Designing a nanobody against a Tobe domain protein

How does a binder cover exposed hydrophobic side chains when charged groups, which are costly to strip of water, lie right beside them? That is the problem posed by this site on a Tobe domain protein from Bacteroidota, where a helix presents phenylalanine and isoleucine next to glutamate, flanked by a strand and loops bearing further charges.

The target sequence is: MNKVEGKIKTIQVQAKLSLLTVEVDTILIEVVVIDTPETSTYLKVGCPIQLMFKEIEVIIGKGNERSNSLENKINGTLKSIQHGDLFSKIIVATAIGELTSIISFHMAIELELKPEDKIMAMIKSTDIMLSA

The starting nanobody is: QVKLQESGGGLVQPGESLTLSCAVSVRISSFKLVGWYRQAPGKQREMVASIYRDGYTYYLDSVKGRFTVSRDNTKNTVKLQMNSLKPEDTAIYYCNAYWVRSGDLYKYWGQGTQVTVSS

All structures and binding effects here are computed rather than measured, so they may be mistaken. Numbering is sequential along each chain and follows no antibody scheme.

At the start, the binder's Tyr98 and Leu105 rest on target Phe105, and its Leu33 on target Ile109, while framework Met47 pairs backbones with target His83. Each trial alters the working design, meaning the best so far.

Would Y106S be expected to raise or lower binding relative to the start? Prediction: raise it, most likely. Neither tyrosine nor serine at this CDR3 position keeps steady contact with the target, so the contacts do not explain the gain. The replacement is carried forward.

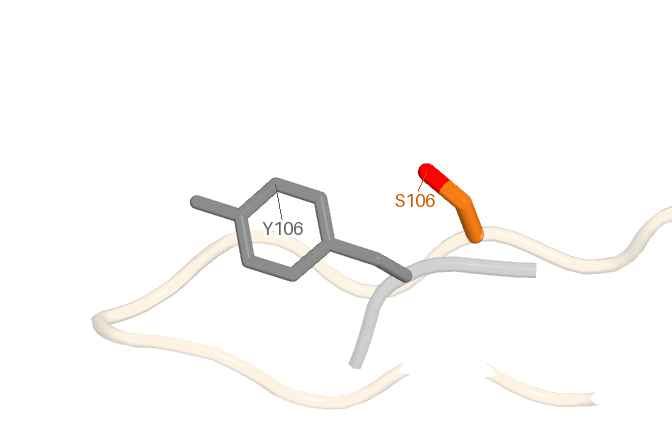
Y106S is shown with no target residue near enough to draw; close-ups colour the old side chain gray, the new one orange and any target residues blue. Only one of the repeated predictions is pictured each time, with dashes for its possible hydrogen bonds; the text counts only contacts that most of the models share.

In short, what is the expected effect of D54K with K107R? Prediction: enhanced binding. In CDR2, Asp54 sits near the like-charged target Glu112, whereas Lys54 forms a salt bridge with it. In CDR3, Arg107 keeps the hydrogen bond to the backbone of target Asp85 and adds packing against that residue. Turning repulsion into attraction plausibly helps, though this trial cannot divide the credit. Both replacements stay.

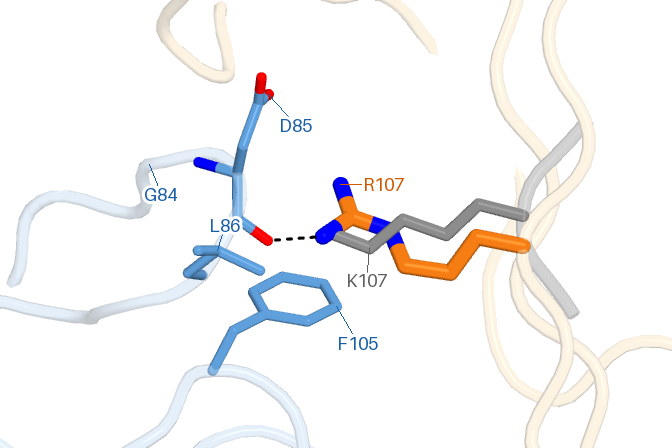
K107R is shown with target Gly84, Asp85, Leu86 and Phe105.

Do Y52R and V100S give the target a stronger partner than the working design? Prediction: yes, a stronger one. In CDR2, Tyr52 lies against target Ile109 and Glu112, while Arg52 hydrogen-bonds to the backbone of Glu112 and Leu113. In CDR3, Val100 only grazes target Glu110, while Ser100 hydrogen-bonds to it. The binder's Lys32 also switches its salt bridge from Glu112 to Glu110. Either replacement could be responsible, and both join the working design.

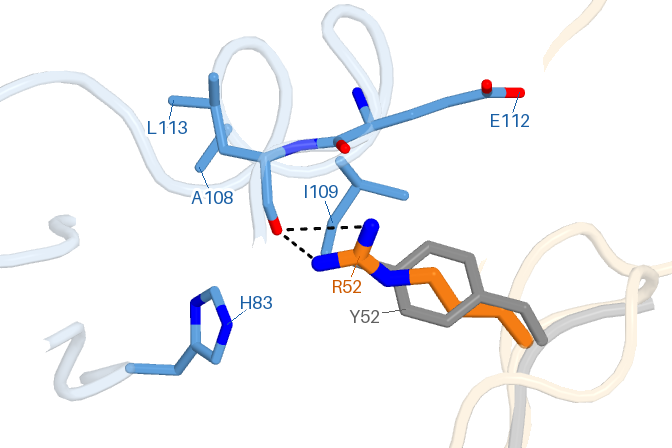
Y52R is shown with target His83, Ala108, Ile109, Glu112 and Leu113.

Would R107K hurt how this binder sticks to the target? Prediction: yes, it should hurt. Lysine keeps the bond to the target's Asp85 backbone and the contact with Phe105, and even adds a salt bridge to Asp85. The contacts leave the loss unexplained, and Arg107 stays.

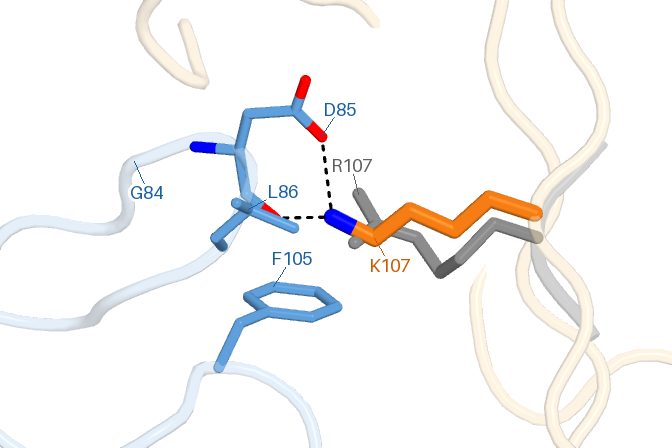
R107K is shown with target Gly84, Asp85, Leu86 and Phe105.

Relative to the working design, would S100I with R107K raise or lower binding? Prediction: lower it, most likely. Ile100 trades a hydrogen bond to target Glu110 for packing, and the binder's Lys32 loses its bridge to that glutamate. Lys107 again bridges to target Asp85, but since it is unfavorable alone, the isoleucine's share is uncertain. Neither is kept.

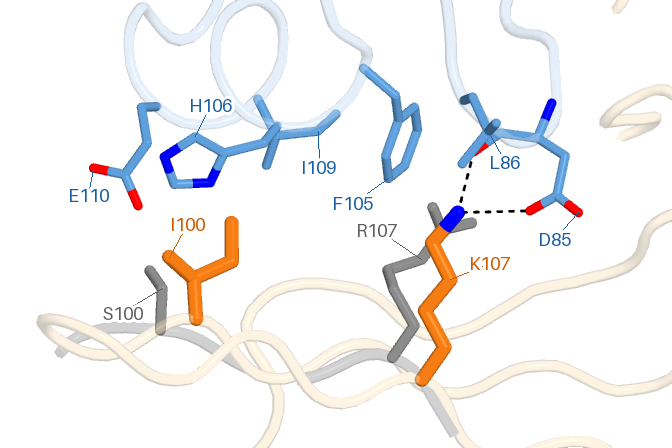
R107K and S100I are shown with target residues including Asp85, Phe105 and Glu110.

What effect should we expect from Y98S? Prediction: diminished binding. Tyr98 in CDR3 spreads across Phe105, His106, Ile109 and Glu110 of the target helix and hydrogen-bonds to Glu110. Serine only brushes Phe105, probably leaving the helix poorly covered. The tyrosine remains.

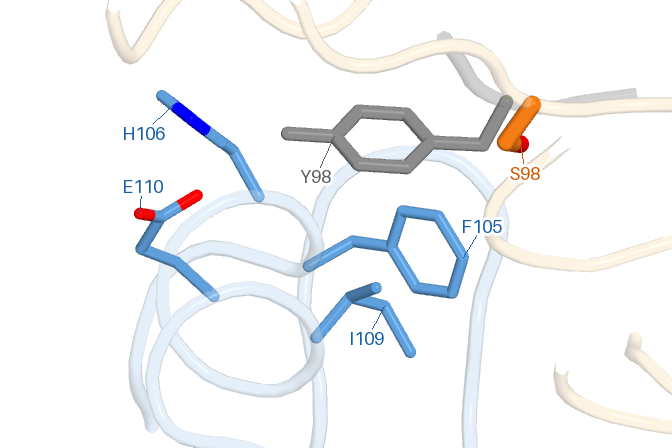
Y98S is shown with target Phe105, His106, Ile109 and Glu110.

Do Y58V and Y98T make a stronger partner for the target? Prediction: no, a far weaker one. Tyr58 in CDR2 rests on Ile81 and His83 of the target strand, whereas valine scarcely reaches Ile81. Thr98 gives up the helix contacts except for a faint touch on target Phe105. Shrinking both rings probably loosens two parts of the interface at once, and the pair is dropped.

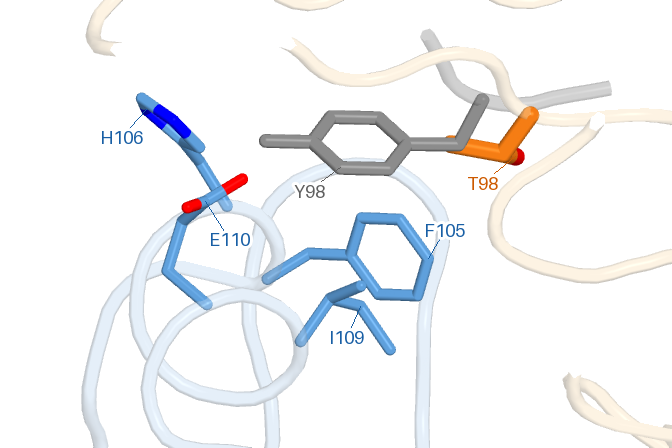
Y98T is shown with target Phe105, His106, Ile109 and Glu110.

Would K32Y hurt the binder's hold? Prediction: yes, it is likely to. Lys32 in CDR1 forms a salt bridge with target Glu110, while tyrosine finds no lasting contact. The binder's Arg52 and Lys54 also lose their bonds to target Glu112, suggesting that these neighboring interactions support one another. Lys32 stays.

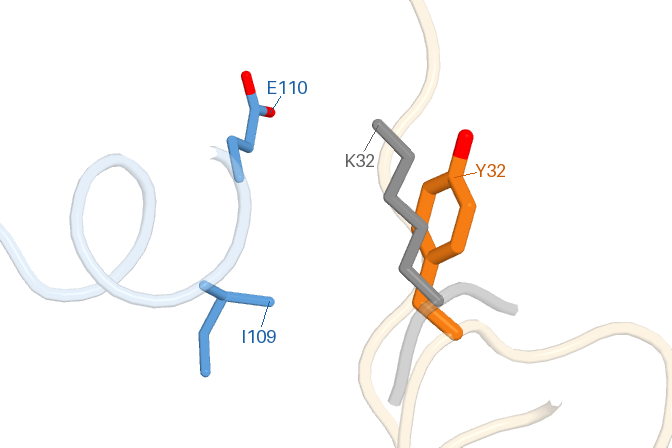
K32Y is shown with target Ile109 and Glu110.

Should binding rise or fall with Y58D and R107S? Prediction: it most likely falls a long way. Asp58 loses the tyrosine's packing on target Ile81 and His83, and Ser107 loses the arginine's hold on target Asp85 and Phe105. Both seem too short to reach, though their separate costs are unknown. Neither is adopted.

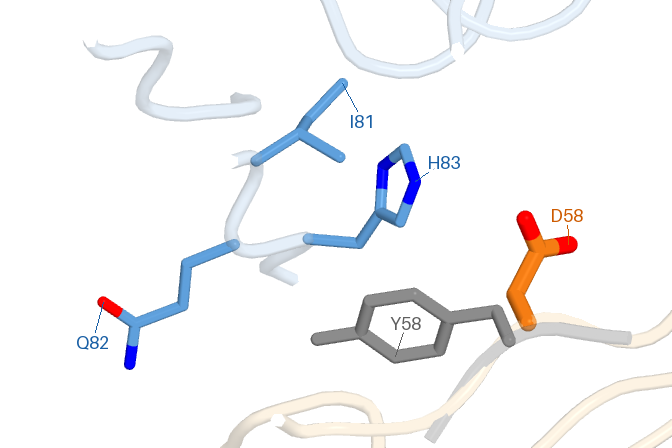
Y58D is shown with target Ile81, Gln82 and His83.

Briefly, what should R52H do to binding? Prediction: diminish it greatly. Arg52 hydrogen-bonds to the target backbone at Glu112 and Leu113, whereas histidine only skims Ile109 and Glu112. It presumably lacks the reach to serve those backbone carbonyls. The binder's Tyr98 also loses its bond to target Glu110. Arg52 is retained.

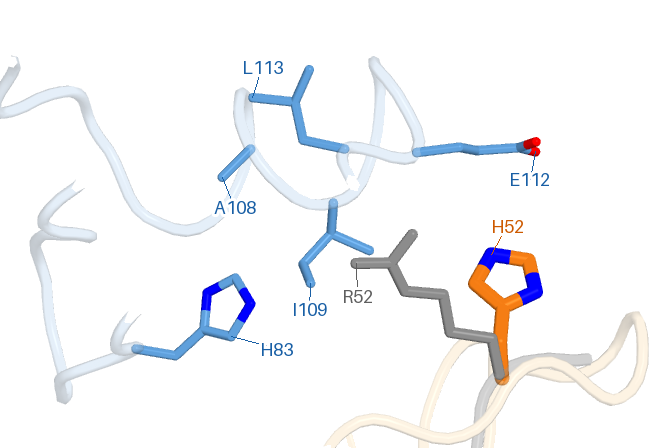
R52H is shown with target His83, Ala108, Ile109, Glu112 and Leu113.

Does Y98L offer the target a stronger partner? Prediction: no, a much weaker one. Leucine still meets target Phe105 and Ile109 but gives up His106 and Glu110, including the hydrogen bond. Hydrophobic contact alone appears insufficient, although the contacts do not explain why leucine fares worse than serine. The working design is unchanged.

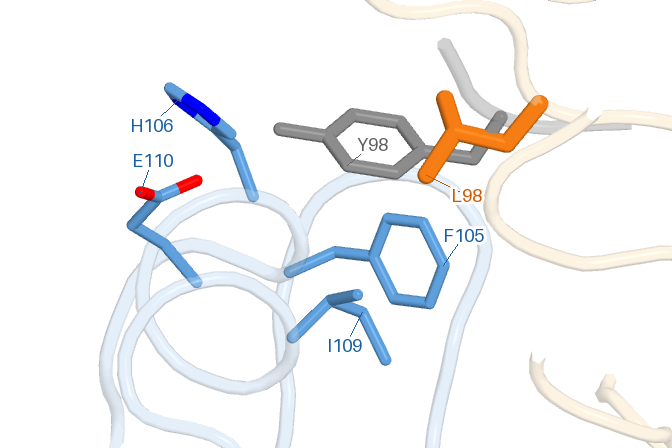
Y98L is shown with target Phe105, His106, Ile109 and Glu110.

Would K32E with R107K hurt binding? Prediction: yes, the pair should hurt. Glu32 forfeits the salt bridge to target Glu110 and hardly meets Ile109, while Lys107 adds its bridge to target Asp85. An acid seems ill suited near Glu110, but R107K alone could account for the decline. Both are set aside.

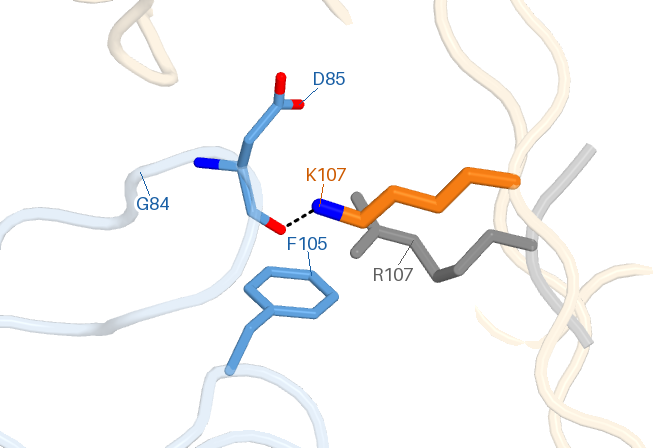
R107K is shown with target Gly84, Asp85 and Phe105.

Would F31L with K54D raise or lower binding against the working design? Prediction: lower it sharply, most likely. Position 31 in CDR1 has no steady target contact with either side chain. Asp54 replaces the salt bridge to target Glu112 with like charges in close range. That repulsion is a plausible cause, though an indirect effect of Leu31 cannot be excluded. Neither is kept.

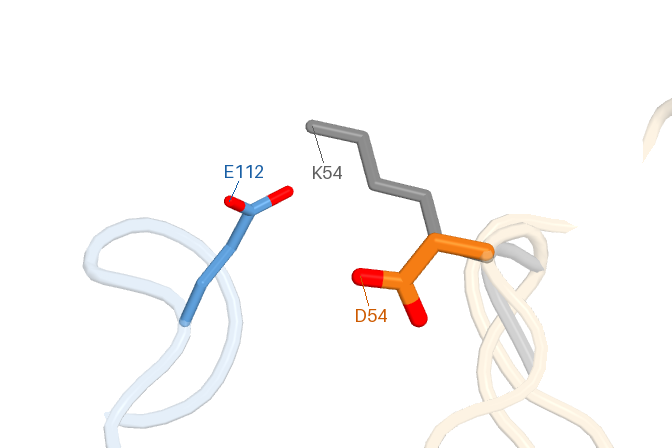
K54D is shown with target Glu112.

What is the expected effect of Y56K? Prediction: diminished binding. Both side chains at this CDR2 position lie against target Lys114, but with lysine the binder's Arg52 loses its bonds to target Glu112 and Leu113, and Lys54 loses its salt bridge. Another positive charge may unsettle this already basic cluster. Tyr56 stays.

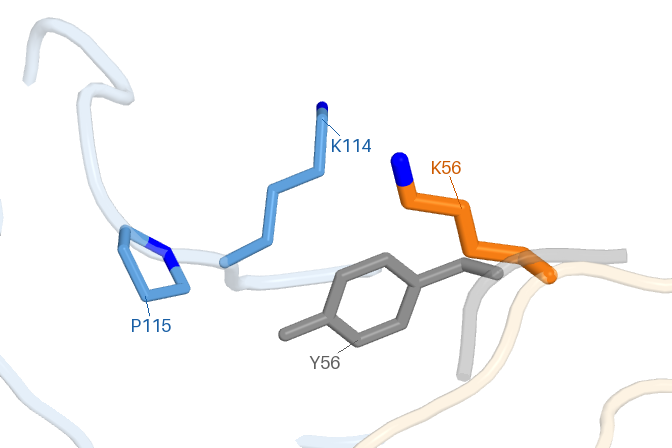
Y56K is shown with target Lys114 and Pro115.

Does the target gain a stronger partner from L33V with S100M? Prediction: no, a weaker one. Val33 in CDR1 touches target Ile109 as leucine does. Met100 lies against target Glu110 without serine's hydrogen bond, and the binder's Tyr98 loses its own bond there. Depriving that carboxylate of partners may be the cost, but neither replacement is tested alone. Both are dropped.

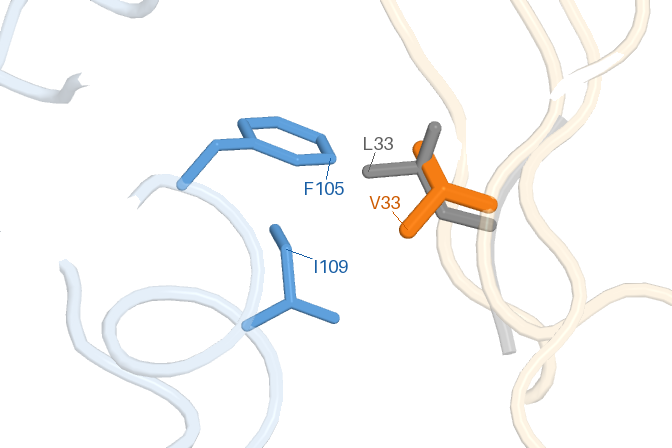
L33V is shown with target Phe105 and Ile109.

Would Y98G hurt how the binder sticks? Prediction: yes, severely. Glycine has no side chain to replace the ring, and this position loses all steady contact with the target helix. Added loop flexibility may compound the loss. Tyr98 is kept.

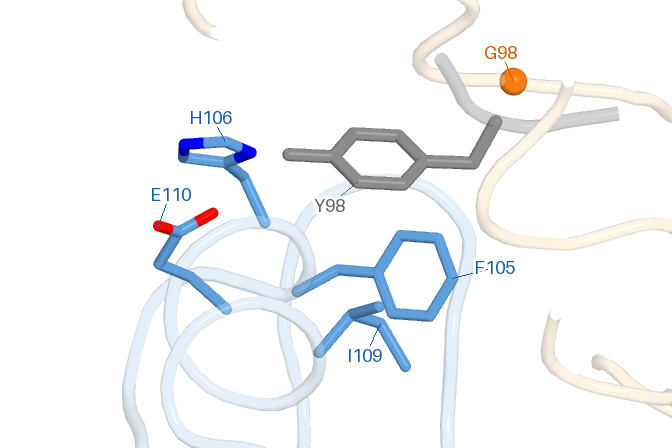
Y98G is shown with target Phe105, His106, Ile109 and Glu110.

The best design overall is the one from the third trial, carrying Y52R, D54K, V100S, Y106S and K107R. It is predicted to bind far better than the start, with moderate confidence in the modelled interface.

Its sequence is: QVKLQESGGGLVQPGESLTLSCAVSVRISSFKLVGWYRQAPGKQREMVASIRRKGYTYYLDSVKGRFTVSRDNTKNTVKLQMNSLKPEDTAIYYCNAYWSRSGDLSRYWGQGTQVTVSS

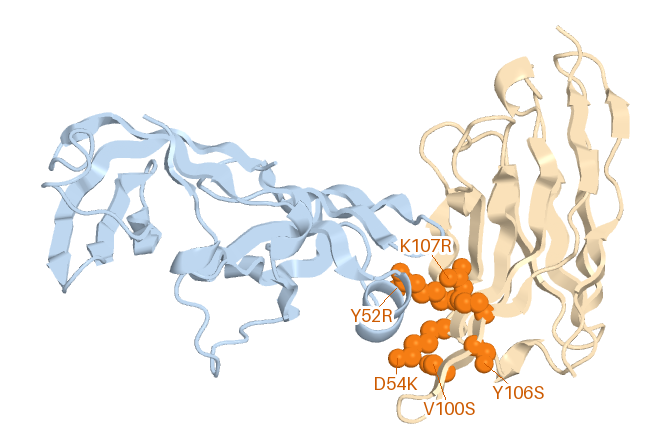
The final complex is shown with the target pale blue, the binder pale orange and side chains that differ from the start as orange spheres.

What, then, does this target want? The predictions favor tyrosine at binder position 98, covering the helix around Phe105 and Ile109 while bonding to Glu110. Around it they favor positive charges and hydrogen-bond donors: Lys32 facing target Glu110, Arg52 reaching the target backbone at Glu112 and Leu113, and Arg107 at target Asp85. Binder Tyr56 is preferred to lysine beside target Lys114, and binder Ser106 to tyrosine for no visible reason. Paired replacements give less direct support to Lys54 opposite target Glu112, Ser100 at target Glu110 and Tyr58 on the target strand.

The predictions argue against shrinking the interface tyrosines, shortening the arginines, facing the target's glutamates with acids, or adding positive charge beside its Lys114. As binder position 107 shows, an extra salt bridge does not by itself mean stronger predicted binding.